Mutations in a nanobody designed against a DUF424 family protein

The target is a DUF424 family protein from a Candidatus Aenigmatarchaeota archaeon. Its binding site consists mostly of strands and adjoining loops, mixing aromatic and aliphatic side chains with polar ones. The binder is a 112-residue nanobody. All structures and binding effects described here are computed predictions, not measurements.

Target sequence: MRAQQPNPSDPKKFWCKVYQTKHEVVAAICDEDVLGRTLEDEKFKLTVNRSFYGGLLIGERVALKIMQKVTIGNLMGEHIVEVALRGGFITRENLIFIDGVPHAQFAKLNQR

Starting binder sequence: EVQLVESGGGLVQAGGSLRLSCVASGISVDFLLLAWYRQPPGNERDWVATIFLDSIGYADSVKGRFTVSRDNAKNTLYLQMNSLEPEDTATYYCWDELHKIWGQGTLVTVSS

The two are predicted to dock like this:
Amino acid sequence: MRAQQPNPSDPKKFWCKVYQTKHEVVAAICDEDVLGRTLEDEKFKLTVNRSFYGGLLIGERVALKIMQKVTIGNLMGEHIVEVALRGGFITRENLIFIDGVPHAQFAKLNQR
Amino acid sequence: EVQLVESGGGLVQAGGSLRLSCVASGISVDFLLLAWYRQPPGNERDWVATIFLDSIGYADSVKGRFTVSRDNAKNTLYLQMNSLEPEDTATYYCWDELHKIWGQGTLVTVSS
Repeated sequence: MRAQQPNPSDPKKFWCKVYQTKHEVVAAICDEDVLGRTLEDEKFKLTVNRSFYGGLLIGERVALKIMQKVTIGNLMGEHIVEVALRGGFITRENLIFIDGVPHAQFAKLNQR
Repeated sequence: EVQLVESGGGLVQAGGSLRLSCVASGISVDFLLLAWYRQPPGNERDWVATIFLDSIGYADSVKGRFTVSRDNAKNTLYLQMNSLEPEDTATYYCWDELHKIWGQGTLVTVSS
């Protein structure tokens, strides 16, 4: 007999890599299970590249903090897109779908 | 501010080749979802090709004849058009999905 210790929980994790360019700070974030997949439909054939998204594995709270700090977000996957929608970083108009997987980008304008 | 400027259009005979350029300013093209569209005379804009990182998709009507490439050092997107047909006559535009902006367009005329 064993304690029903649920293991937890909300296991949604995300791969995240942050880039500093001359003009912007870019976060590339994708769902854990999307990294490395090849997505194909009539308009696209792309691989969710480890070289672009494959940085640190993070949870939702860290992803939100990163999205708050960066100037551009590049998001791939159903779960990270939902996190960004709830956080107000994107709207449904920002979404495109590639082989049924949502992708979105946001840019923060430096306006007052 | 972000701008896209297309160039390289002109008059070419059927079967010929032409290379279009789209120079971006105010943002690095490295991470953008960029696209080529074309607008035939009297018609709506039609999707031609999309590039995102190393992934490229083409409309069926141009597959095998057109090639998209990107030169990150020059911050430029290219469209190499081979085996041109009169039906390829159009104003060609580049499109930045992140900022929802178009370039001014460059006219390509293919004569028989």

Numbering is sequential along each chain and follows no antibody scheme. Target residues are identified as such, and all others are the binder's. Each design is made from, and compared with, the best one so far, called the baseline.

The first design combines F31D and L98V. F31, in CDR1, rests against target Y19, T21 and F52, and L98, in CDR3, against target I72, Q105, F106 and A107. Predicted binding suffers, and no reliable pose emerges. A charge may suit the aromatic patch poorly, but the two effects cannot be separated.

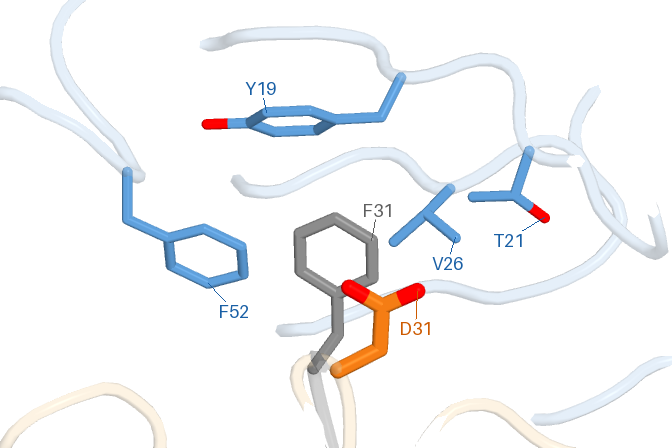
F31D overlaid on the earlier pose near target Y19, T21, V26 and F52, with the old side chain gray, the new one orange and target residues blue. Here and below, any dashes link polar atoms that lie close in one sampled model; the text goes by what most predictions agree on, which may be fewer bonds.

G57V enlarges a CDR2 glycine that grazes target K43. Computed binding after this mutation is weaker. The pose is uncertain, and the faint original contact does not explain the loss.

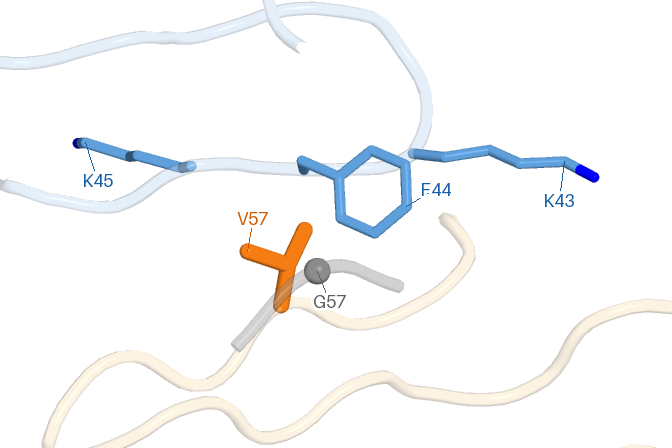
G57V beside target K43, F44 and K45.

S28A alters a CDR1 serine that brushes target T21 and H23, while L98I reshapes the leucine lying against target I72 and Q105 to A107. The pair renders the binder less sticky in the prediction. With no dependable pose, neither mutation can be singled out.

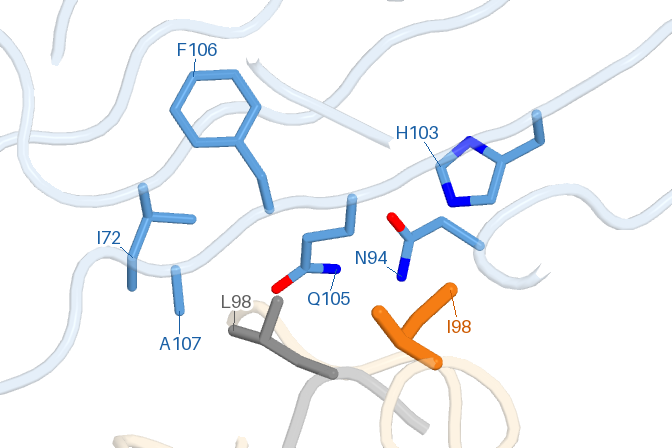
L98I near target I72, Q105, F106 and A107.

S28T changes the same serine, and D54G removes a CDR2 side chain in marginal contact with target N49. Together they amount to a roughly neutral change in modelled binding. The pose is unresolved, though the result fits the small part both residues play in the baseline.

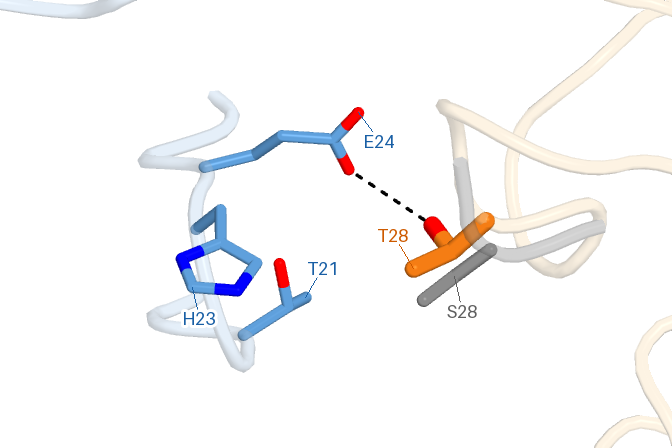
S28T near target T21, H23 and E24.

L98A alone shortens the leucine that meets target I72 and Q105 to A107. It yields a binder predicted to be tighter and becomes the baseline. A98 forms a backbone-to-backbone hydrogen bond with target A107. In CDR1, the F31 and L33 backbones bond to target N74 and Q105 respectively, and L32 reaches target I72, although L33 leaves target F44. The small side chain probably lets the main chains approach more closely than leucine, valine or isoleucine would.

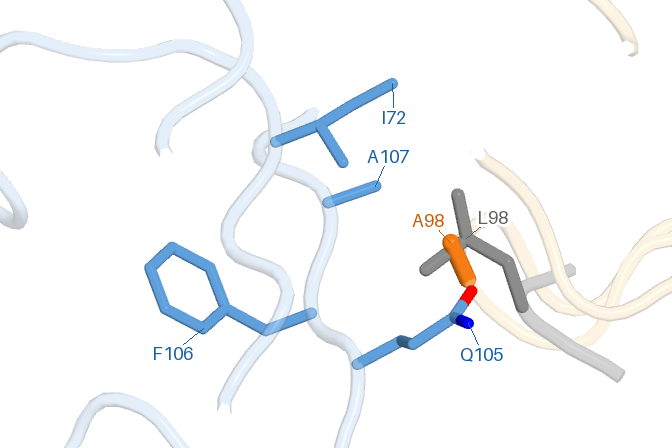
L98A among target I72, Q105, F106 and A107.

S55R and H99R introduce arginines into CDR2 and CDR3. S55 hydrogen-bonds to the backbone of target K45 and touches target L46, while H99 lies against target I72 and A107. Predicted binding suffers greatly, and the binder cannot be placed with confidence. Either long cation might disturb a close fit.

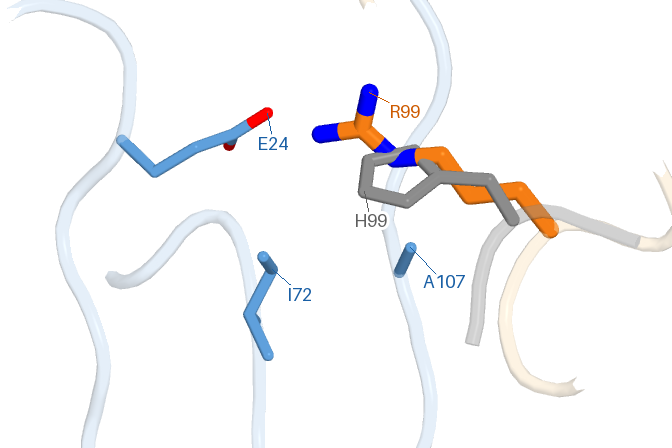
H99R overlaid on the earlier pose near target E24, I72 and A107.

G26R changes a CDR1 glycine that skims target H23 and E24, and S55D replaces the serine bonded to target K45. Binding is expected to be weaker. R26 stays peripheral, while D55 leans on target K45 and hydrogen-bonds to target T47. However, F31 loses its bond to target N74, L32 leaves target I72, and F52 leaves target M76. These losses may outweigh the local gains.

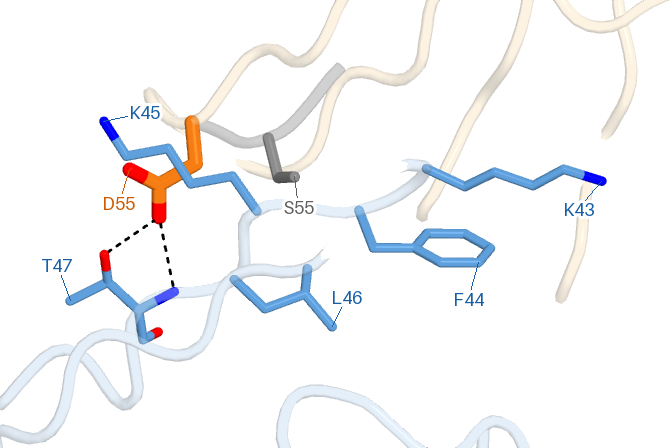
S55D along target K43 to T47.

F52V removes a CDR2 ring that nestles among target L46, N74, M76, I98 and H103. This renders the modelled binder less sticky. V52 keeps only target H103 from that set and picks up target F44. New contacts elsewhere, including a bond from D54 to target N49, do not compensate. Valine is probably too small for this largely hydrophobic pocket.

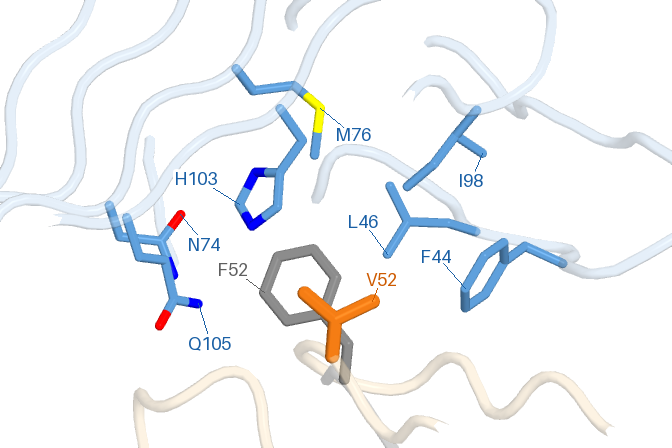
F52V among target F44, L46, N74, M76, I98 and H103.

L33V changes the residue whose backbone bonds to target Q105, and G57W replaces the glycine lightly touching target K43 and F44. The pair is a predicted downgrade, with no trustworthy pose. As with G57V, limited room at position 57 is a possible cause, but L33V may contribute.

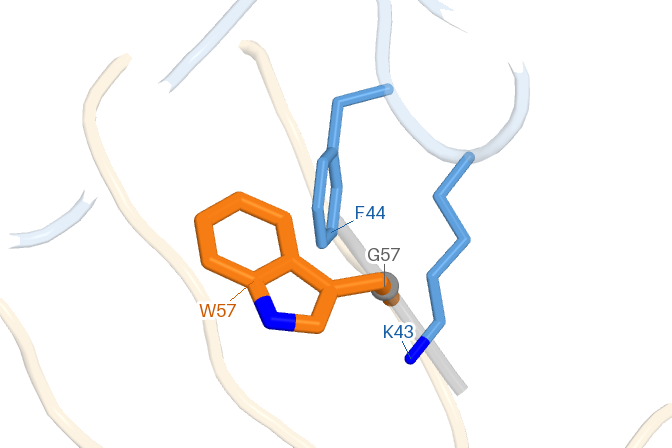
G57W beside target K43 and F44.

K100D reverses the charge of a CDR3 residue at the fringe of target N94 and Q105. It yields a far looser binder in the prediction, without a settled pose. Such slight contacts do not account for so large an effect.

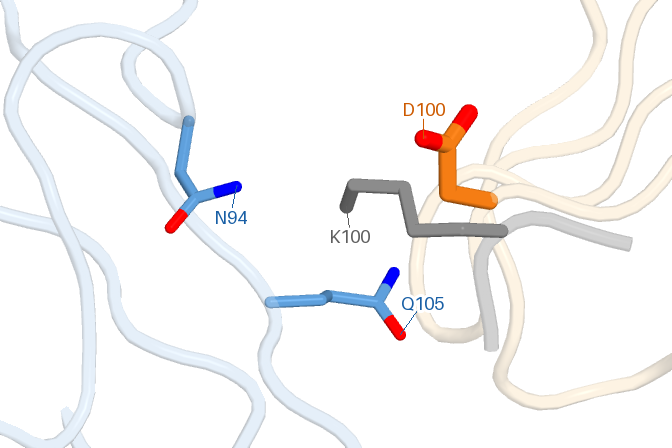
K100D near target N94 and Q105.

L33T makes the residue bonded through its backbone to target Q105 polar, and L53V trims a CDR2 leucine resting on target L46 and F52. Computed binding improves, and both mutations enter the baseline. T33 keeps the backbone bond and adds hydrogen bonds to target H103 and Q105, while V53 retains target F52. The F31 backbone also bonds to target Q105. Binder F52 trades target N74 and M76 for target F44, and L32 leaves target I72. A hydroxyl plausibly suits the polar neighbors of position 33, though neither mutation is tested alone.

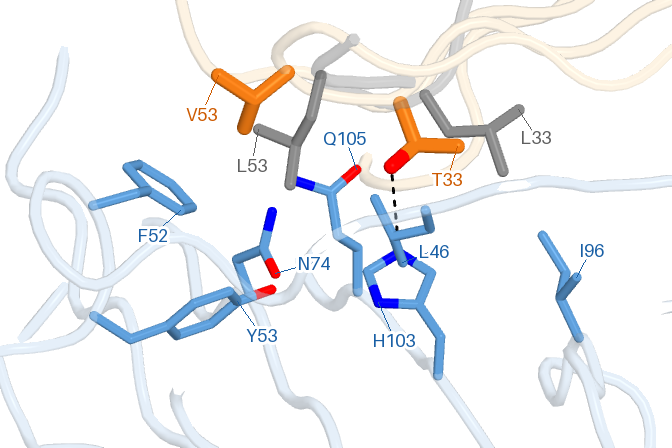
L33T and L53V with target L46, F52, H103 and Q105.

H99R, now alone, replaces the histidine against target I72 and A107. Predicted binding after the mutation is weaker. R99 keeps target A107 but exchanges target I72 for target L109. The bonds from the F31 backbone and T33 side chain to target Q105 disappear, as does that from S55 to target K45. The longer side chain may shift the binder out of alignment.

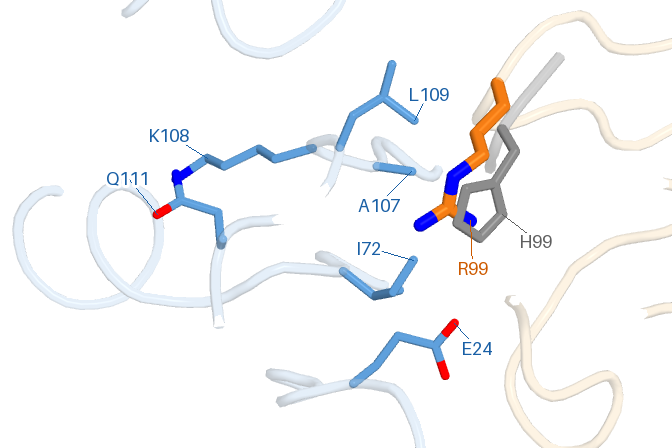
H99R near target E24, I72, A107 and L109.

T50I alters a CDR2 threonine just touching target F44, and S55H puts a ring in place of the serine beside target K45 and L46. They render the binder much less sticky by computation, and its placement is uncertain. Crowding at position 55 is plausible, but T50I may share responsibility.

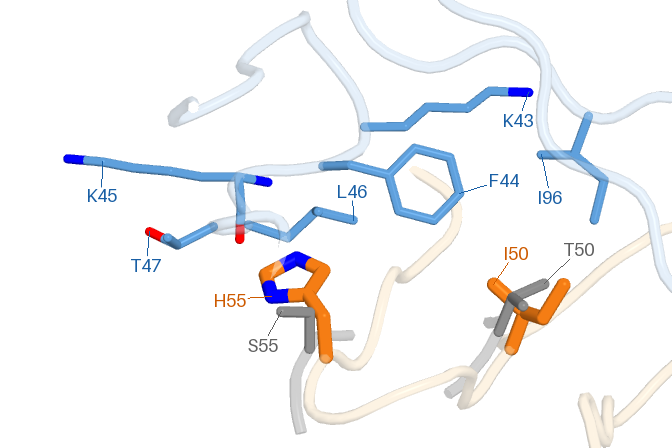
S55H and T50I near target K43 to T47 and I96.

S55R, by itself, replaces the same serine bonded to the target K45 backbone. It is a major downgrade to predicted binding. R55 still touches target L46 but forfeits the hydrogen bond. Framework K63 also loses its bond to target E42, and K100 leaves target N94. A bulky cation seems to fit poorly against this lysine-bearing strand.

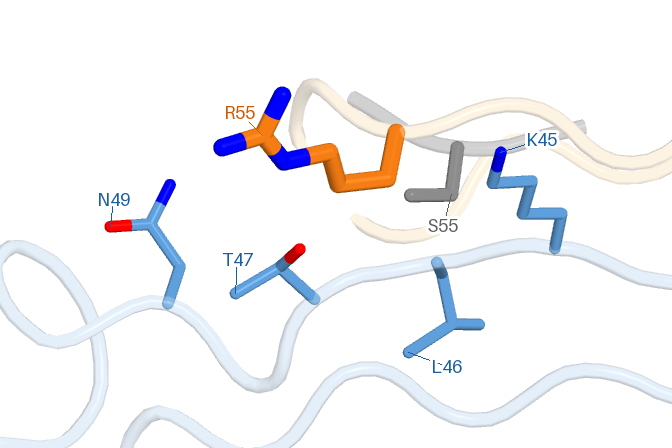
S55R along target K45, L46, T47 and N49.

E97H replaces a CDR3 glutamate in faint contact with target N94, I96 and Q105. It yields a tighter modelled binder and is carried forward. H97 settles against target N94 and I96 and hydrogen-bonds to the backbone of the former. L32 and T50 gain contact with target I72 and F44 respectively, while T33, S55 and K63 each lose a hydrogen bond. Histidine can both pack and donate a hydrogen bond, which probably suits this partly nonpolar spot better than a carboxylate.

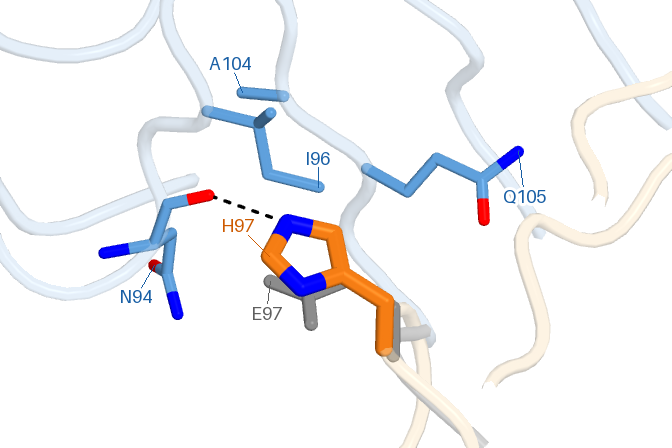
E97H near target N94, I96 and Q105.

S55G removes the side chain touching target L46, and I56T changes a neighbor with no consistent target contact. Predicted binding improves greatly, and the pair joins the baseline. G55 makes little contact, but D54, T56 and Y58 now form backbone-to-backbone hydrogen bonds with target T47, K45 and K43 respectively. This alternating pattern suggests that CDR2 pairs with the target strand as in a β-sheet. Glycine may make room for the pairing, and threonine favors strands, but their contributions are not separated.

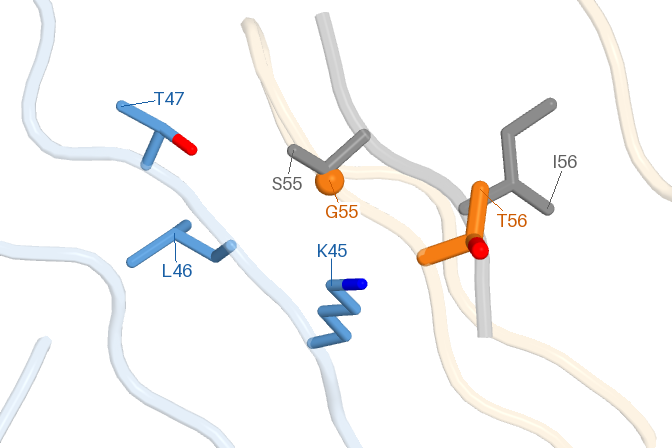
S55G and I56T along target K45, L46 and T47.

G55I puts a branched side chain on the glycine skirting target K45 and L46. Binding is computed to be far weaker. I55 contacts target L46, but binder F52 shifts from target F44 and I96 toward target M76, and F31 loses its bond to target N74. Bulk here probably displaces the binder, consistent with the other large residues tried at this position.

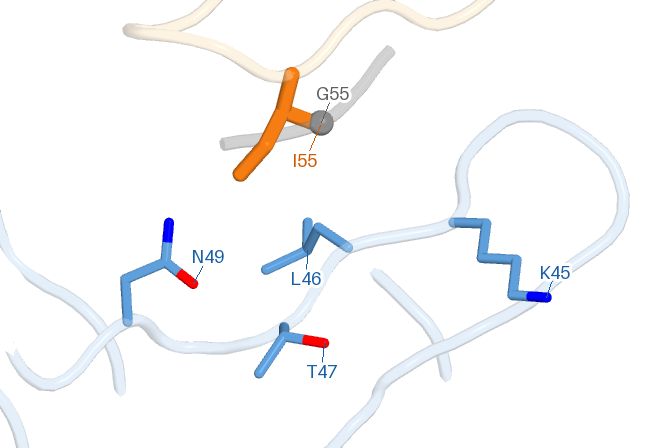
G55I along target K45, L46, T47 and N49.

The best design overall carries L33T, L53V, S55G, I56T, E97H and L98A. It is predicted to bind far better than the starting nanobody, and its interface is modelled with confidence.

Final binder sequence: EVQLVESGGGLVQAGGSLRLSCVASGISVDFLTLAWYRQPPGNERDWVATIFVDGTGYADSVKGRFTVSRDNAKNTLYLQMNSLEPEDTATYYCWDHAHKIWGQGTLVTVSS

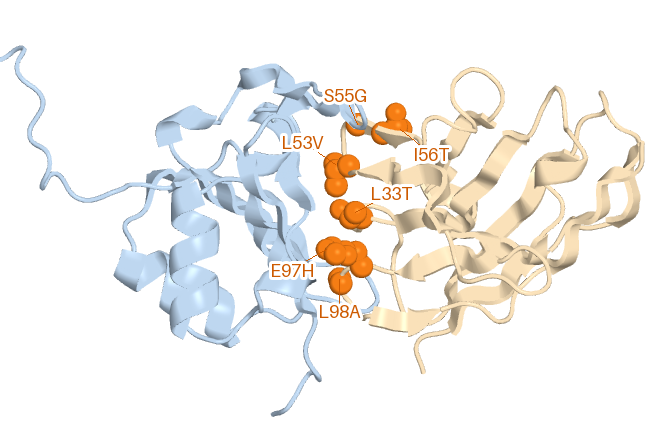
The final complex, with the target pale blue, the binder pale orange and side chains that differ from the start shown as orange spheres.

For this target, the predictions favor close backbone pairing supported by aromatic packing. Positions 54, 56 and 58 bond along target K43 to T47, with glycine preferred at 55 alongside threonine at 56. Alanine at 98 accompanies a backbone bond to target A107. F31 covers target Y19, T21, V26 and F52, while binder F52 sits among target F44, L46, I96, I98 and H103, and framework W47 rests on target K43 and F44. Moderately sized polar residues suit the remaining sites: threonine at 33 by target H103 and Q105, histidine at 97 by target N94 and I96, and histidine at 99 by target E24, I72 and A107. The predictions disfavor bulk at 55, shrinking the ring at 52 and arginine at 99. With less structural explanation, they also disfavor enlarging G57 and placing aspartate at 100.